Mutating a nanobody against a phosphopantetheine-containing protein

A serine in an Asp-Ser-Met motif, the kind that typically carries a phosphopantetheine arm, marked the site approached by this 126-residue nanobody. The target was a phosphopantetheine-containing protein from Pseudonocardiaceae. All structures and outcomes here came from computation, not measurement.

Target sequence: MTTTPLDPRRAREAVNEALLEIVPDADVASLGPDDELRQTLELDSMDFLAFARRLSESTGQPIDEYDYDRLTTVRACVDLLTSRR

Starting nanobody: QVQLQESGGGLVQAGGSLRLSCAASGNFIRIYANGWYRQAPGKERELVASIGYDGSTDYADSVKGRFTISRDNAKNTVYLQMNSLKPEDTAVYYCAAFVLTVSPDSSGTRTLNLYWGQGTQVTVSS

In silico complex, binder last:
Amino acid sequence: MTTTPLDPRRAREAVNEALLEIVPDADVASLGPDDELRQTLELDSMDFLAFARRLSESTGQPIDEYDYDRLTTVRACVDLLTSRR
Amino acid sequence: QVQLQESGGGLVQAGGSLRLSCAASGNFIRIYANGWYRQAPGKERELVASIGYDGSTDYADSVKGRFTISRDNAKNTVYLQMNSLKPEDTAVYYCAAFVLTVSPDSSGTRTLNLYWGQGTQVTVSS
């Protein structure tokens, strides 16, 4: 499967879906694009890495350790997903 | 290709202490996070404590102040010190780790995978 950059809407949908899988009761709608994900959703380190793996699985994009430190906000996640190619 | 092995479980009286260990072995690049989970009969598995690569820690509210997670990176071993144990702490305790490995295919791609130990029983008698 060739990896094509996601359009921003699909990228945001993938991020939101992954967050809800990890934190089902999260108020994702109130999450601002620049809110720090870990602090705002009170994610522990295992939750965060589960999110990163789920994001990779759902989008078909490889996400390596370089990328983990960049997955700080919704905007940053969307930028990562839309700028890869 | 990665194995996690728990040890240190057992039977202890309420108010006592136990120290769990979880040693990682195998072929991997880096352990990016470790966690201790527990599952009592008839209940869902729940996080007890976690530690990230940067040393940040998180604890379940029910264990704060009593349990401490720590890690010895040189030994690829994570510990859970459990003090002031209560009967409610009785469960099978599992260690888990997110581990960065190299895919065995020809790509050399690095992948993040979740590994689980087989569990160790902790029983706290009243």

Numbering runs sequentially along each chain rather than by an antibody scheme. Initially, the binder's Tyr37 and Phe98 lay against target Met46, its Tyr32 and Leu112 covered target Leu49 and Tyr68, and its Arg30 and Arg110 paired with target Glu65. Each mutation was made in the best nanobody so far, called the parent.

Design 1. Ala96Pro changed a CDR3 residue that grazed target Met46. Under this mutation, interaction with the target was predicted to be disfavoured. Proline packed against Met46, but binder Tyr37 lost that methionine and binder Leu47 lost target Asp44, suggesting that the rigid ring disturbed the framework's fit.

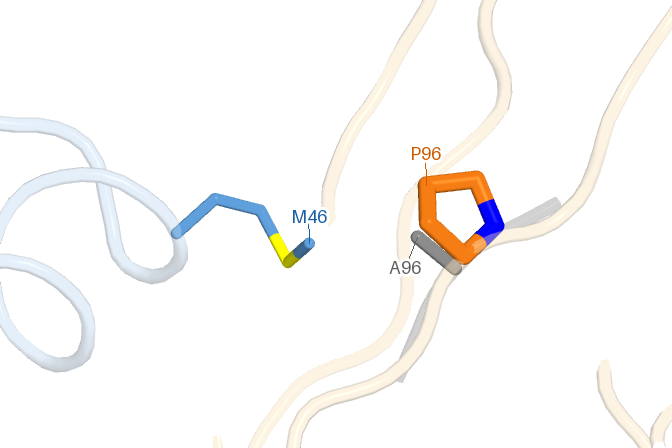
Ala96Pro is shown beside target Met46, with the old side chain gray, the new one orange and the target blue. Dashes in these pictures mark polar contacts in a single prediction; the discussion ignores those that don't recur across predictions.

Design 2. Tyr32Lys replaced a CDR1 ring resting on target Leu49 and Tyr68. With lysine there, modelled affinity fell. Lysine kept Tyr68 and formed a salt bridge with target Glu65 but lost Leu49. The charge pair probably could not repay the cost of placing a charged group beside a hydrophobic patch.

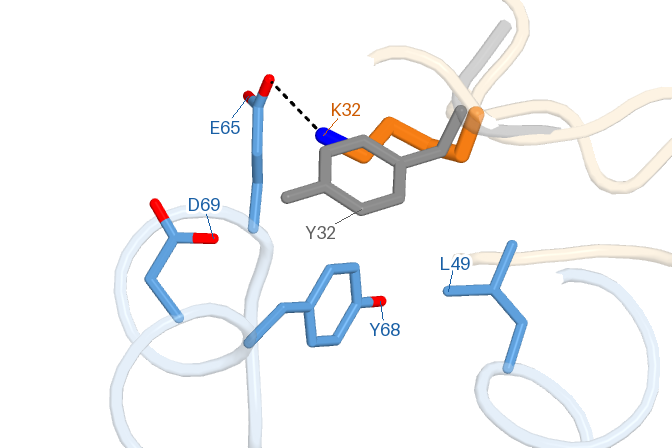
Tyr32Lys is shown with target Leu49, Glu65, Tyr68 and Asp69.

Design 3. Leu112Tyr altered a CDR3 residue that also lay against target Leu49 and Tyr68. The variant's predicted affinity decreased sharply. No reliable binding pose emerged, perhaps because the longer, hydroxyl-tipped ring did not fit the leucine's space.

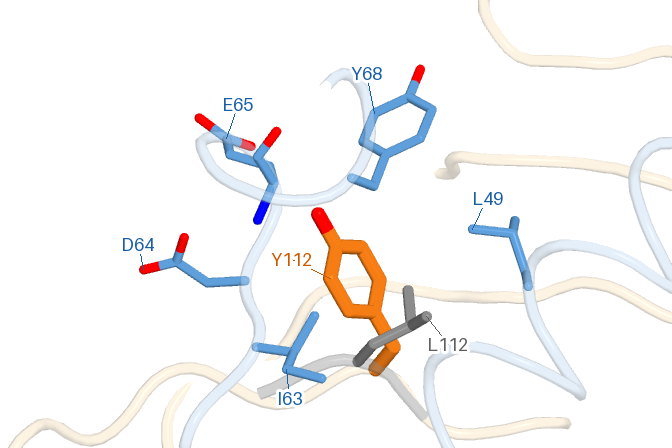
Leu112Tyr is shown with target Leu49, Ile63, Asp64, Glu65 and Tyr68.

Design 4. Asp58Ser removed a CDR2 carboxylate lying against target Asp44. The mutation proved neutral for predicted binding, and the parent was retained. Serine only brushed Asp44, and binder Leu47 lost its contact there. Relief of repulsion between the two acids may have offset the lost packing.

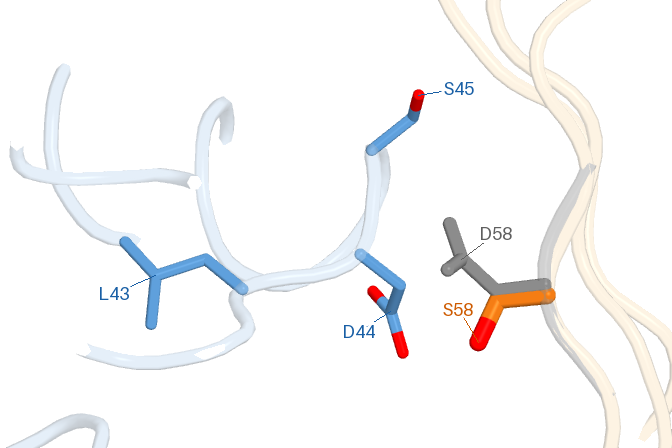
Asp58Ser is shown with target Leu43, Asp44 and Ser45.

Design 5. Gly35Phe added a ring where a CDR1 glycine lightly touched target Met46. According to the model, it probably lowered affinity greatly. The complex could not be placed confidently, which suggested that glycine had left room the target needed.

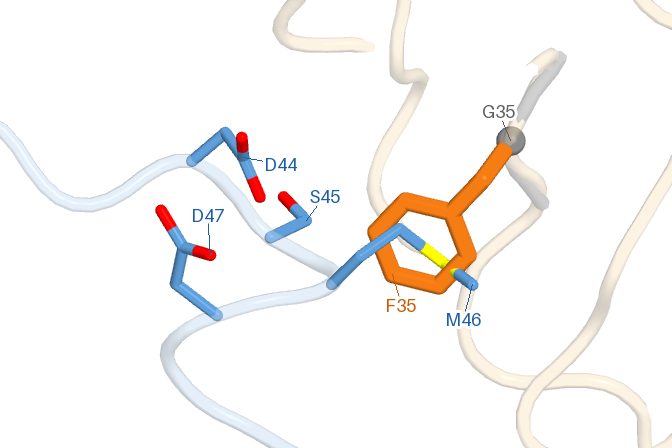
Gly35Phe is laid onto the parent's pose beside target Asp44, Ser45, Met46 and Asp47.

Design 6. Gly35Trp replaced the same glycine, next to target Met46, with a larger ring. Interaction was predicted to be strongly disfavoured. Again no dependable pose was found, consistent with aromatic bulk crowding the methionine.

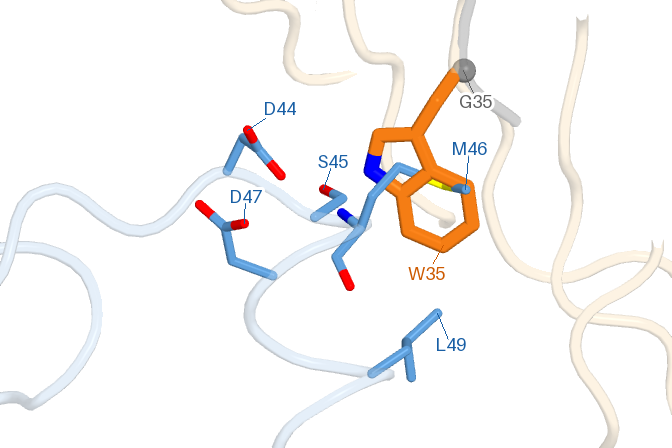
Gly35Trp is laid onto the parent's pose beside target Asp44 to Asp47 and Leu49.

Design 7. Arg110Pro replaced the CDR3 arginine that formed a salt bridge with target Glu65. With proline there, computed affinity held steady, and the parent was kept. Proline made no lasting target contact. The bridge seemed dispensable, possibly because binder Arg30 also paired with Glu65.

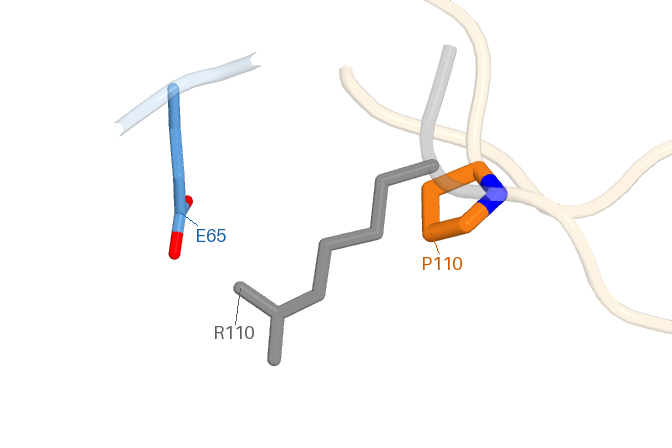
Arg110Pro is shown with target Glu65.

Design 8. Asp58Glu lengthened the acid beside target Asp44 by one methylene group. Predicted affinity increased, and this design became the parent. Glutamate formed a salt bridge with target Arg38, packed against target Asp44 and Ser45, and hydrogen-bonded to that serine's backbone and side chain. The extra reach apparently brought the same charge to partners that neither aspartate nor serine had engaged.

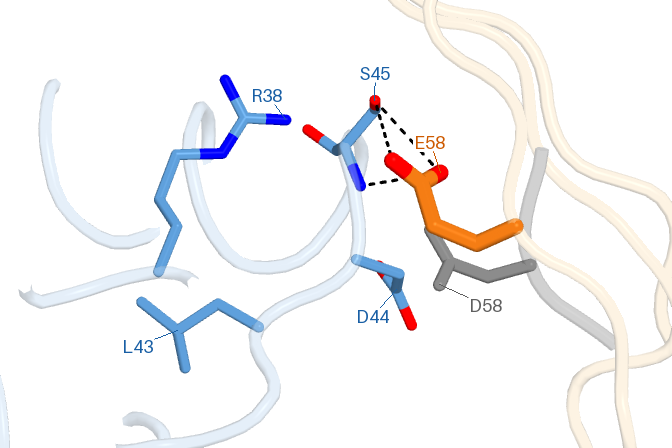
Asp58Glu is shown with target Arg38, Leu43, Asp44 and Ser45.

Design 9. Thr109Arg changed a CDR3 residue with no persistent target contact. It amounted to a downgrade in predicted binding. Arginine merely grazed target Pro62, while binder Glu58 lost its bridge to target Arg38 and its packing against target Ser45. The loop change may have shifted how the whole nanobody sat.

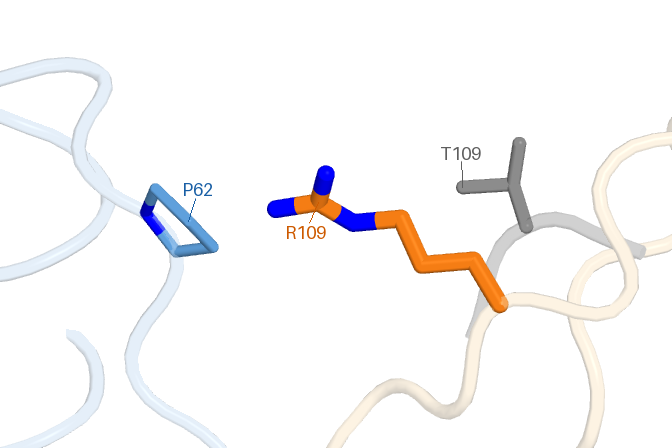
Thr109Arg is shown with target Pro62.

Design 10. Tyr32Leu replaced a ring that, in this parent, touched target Leu49, Glu65 and Tyr68 and hydrogen-bonded to Glu65. By the model's estimate, it probably boosted affinity, and the double mutant became the parent. Leucine packed only against Tyr68. Binder Arg110 regained its bridge to Glu65, while binder Tyr53 left target Phe48. A compact nonpolar residue may have suited this patch better than tyrosine or lysine, while leaving Glu65 free for other partners.

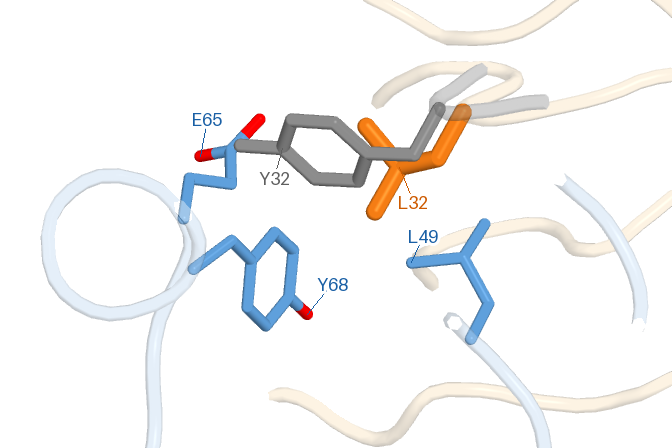
Tyr32Leu is shown with target Leu49, Glu65 and Tyr68.

Design 11. Phe98Leu exchanged a CDR3 ring spanning target Met46, Leu49, Ala50 and Arg53 for a branched side chain. Under this mutation, the modelled interaction was heavily disfavoured. No trustworthy pose remained, presumably because leucine was too small to cover that helical face.

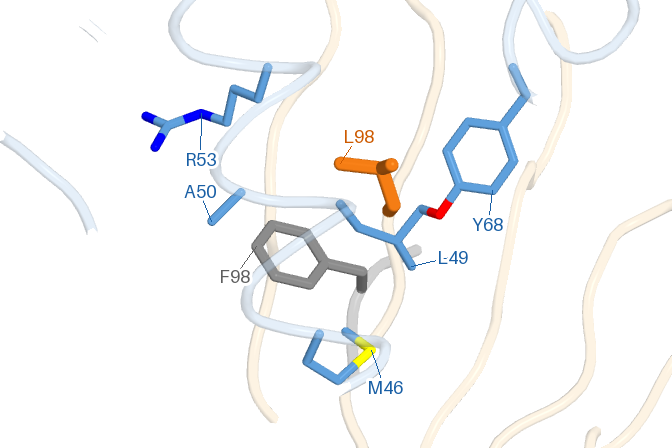
Phe98Leu is shown with target Met46, Leu49, Ala50, Arg53 and Tyr68.

Design 12. Ala33Leu enlarged a CDR1 residue nestled against target Ser45 and Leu49. With leucine there, expected affinity fell steeply. Leucine kept both contacts and reached target Met46, as did binder Leu47. However, binder Gly52 and Ser56 lost their hydrogen bonds to Ser45, and binder Glu58 lost its bridge to target Arg38. The added bulk likely wedged this polar network apart.

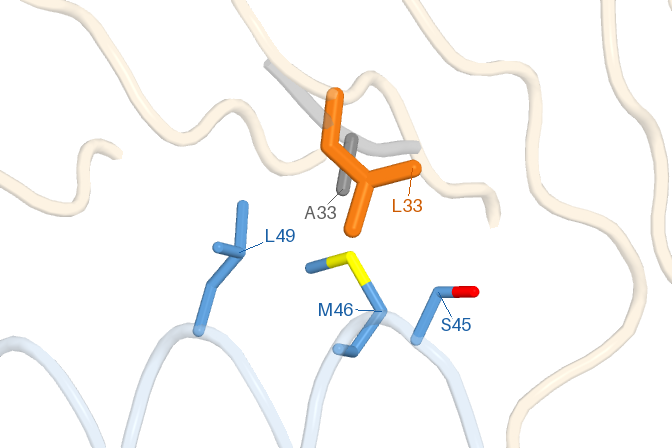
Ala33Leu is shown with target Ser45, Met46 and Leu49.

Design 13. Tyr53Ile altered a CDR2 residue that no longer touched the target consistently. Predicted affinity was maintained, and the parent stayed. Isoleucine also found no stable partner. Binder Glu58 lost its bridge to target Arg38, suggesting that this bridge alone did not explain the glutamate's value.

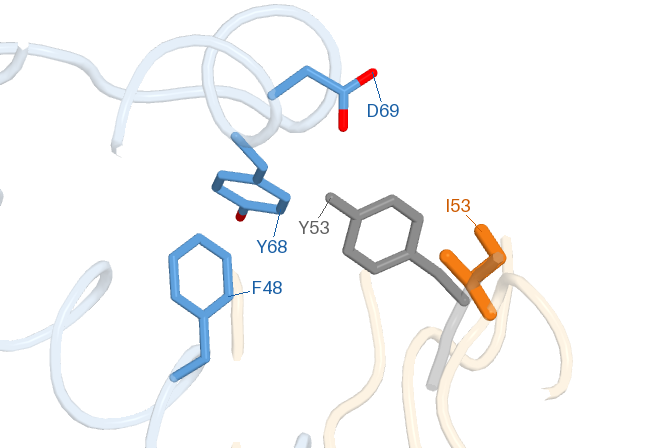
Tyr53Ile is shown with target Phe48, Tyr68 and Asp69.

Design 14. Leu114Trp enlarged a CDR3 residue that skimmed target Met46 and Arg53. This was a major downgrade for computed binding. The nanobody could not be positioned with confidence, perhaps because the indole had no room beside the helix.

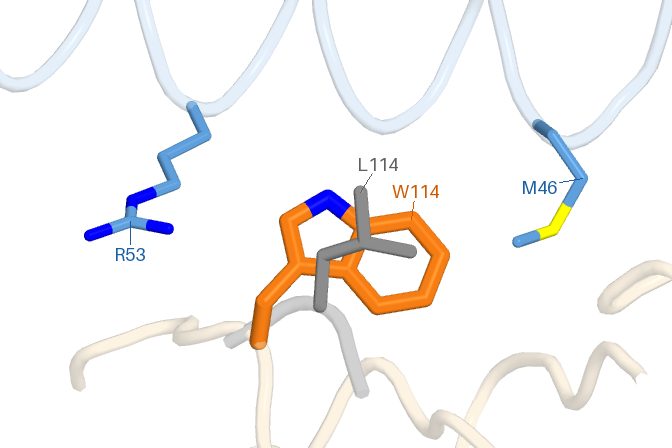
Leu114Trp is shown with target Met46 and Arg53.

Design 15. Ser50Arg changed a CDR2 residue in light contact with target Asp44, Ser45 and Met46. The model indicated that it probably lowered affinity severely. No convincing pose was obtained. Although Asp44 offered an opposite charge, arginine was likely too large for the space.

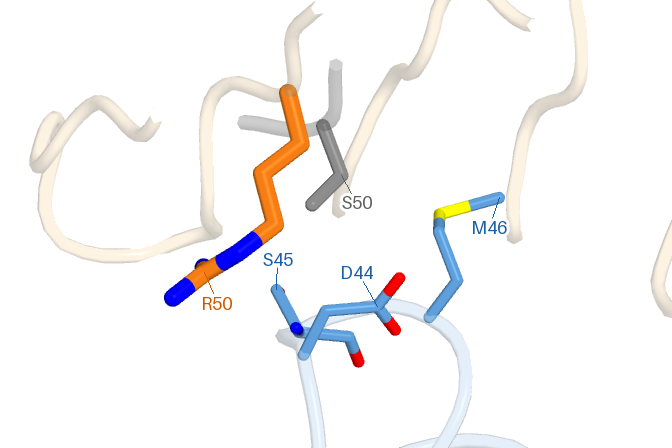
Ser50Arg is shown with target Asp44, Ser45 and Met46.

Design 16. Asn113Asp placed a charge on a CDR3 residue that just reached target Arg53. Interaction was predicted to be essentially unaffected, and the mutation was not kept. Aspartate formed a salt bridge with Arg53, but the cost of stripping water from both charges may have cancelled the benefit.

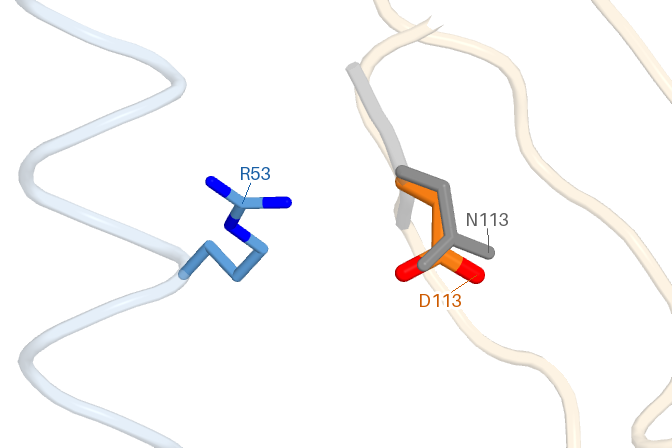
Asn113Asp is shown with target Arg53.

Design 17. Phe98Trp widened the ring lying across target Met46, Leu49, Ala50 and Arg53. With tryptophan there, predicted affinity held steady, and the parent remained. Tryptophan preserved these contacts and hydrogen-bonded to the Met46 backbone. Binder Tyr53 returned to target Phe48, and binder Leu112 gained a backbone hydrogen bond to Arg53. Either aromatic ring seemed sufficient, and the contacts did not explain why the additions brought no gain.

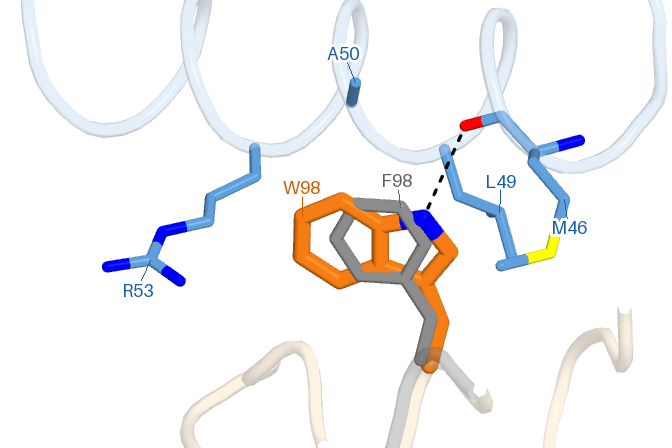
Phe98Trp is shown with target Met46, Leu49, Ala50 and Arg53.

The best nanobody overall was design 10, carrying Tyr32Leu and Asp58Glu. Its interface was modelled confidently, and its predicted binding was far better than that of the starting nanobody.

Final sequence: QVQLQESGGGLVQAGGSLRLSCAASGNFIRILANGWYRQAPGKERELVASIGYDGSTEYADSVKGRFTISRDNAKNTVYLQMNSLKPEDTAVYYCAAFVLTVSPDSSGTRTLNLYWGQGTQVTVSS

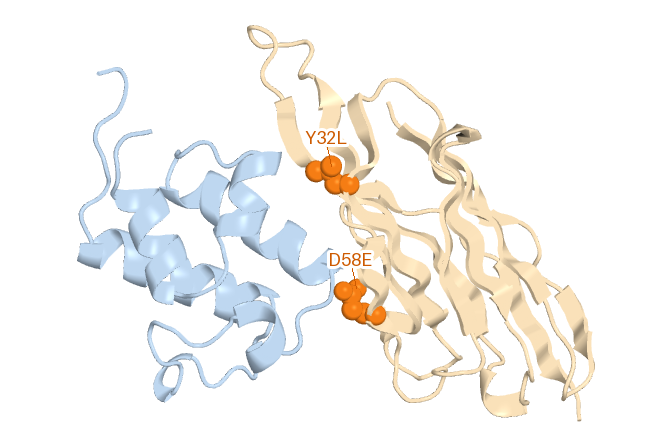
The final complex is shown with the target pale blue, the binder pale orange and the side chains from Tyr32Leu and Asp58Glu as orange spheres.

For this target, the predictions favoured a binder that covered the hydrophobic helical face and surrounded target Ser45 with hydrogen bonds. Binder position 98 called for an aromatic ring over target Met46, Leu49, Ala50 and Arg53, supported by binder Tyr37 and Leu112. At binder position 32, a compact nonpolar side chain against target Tyr68 did best. At position 58, glutamate had the reach to join binder Gly52 and Ser56 around the target serine. Binder Arg30 and Arg110 met target Glu65, although Arg110 was replaceable in the starting design.

The predictions disfavoured added bulk at binder positions 33, 35, 50, 112 and 114, as well as proline at 96, lysine at 32 and arginine at 109. A new salt bridge did not guarantee better predicted binding, and extra packing was a poor trade when it displaced existing contacts around target Asp44, Ser45 and Met46.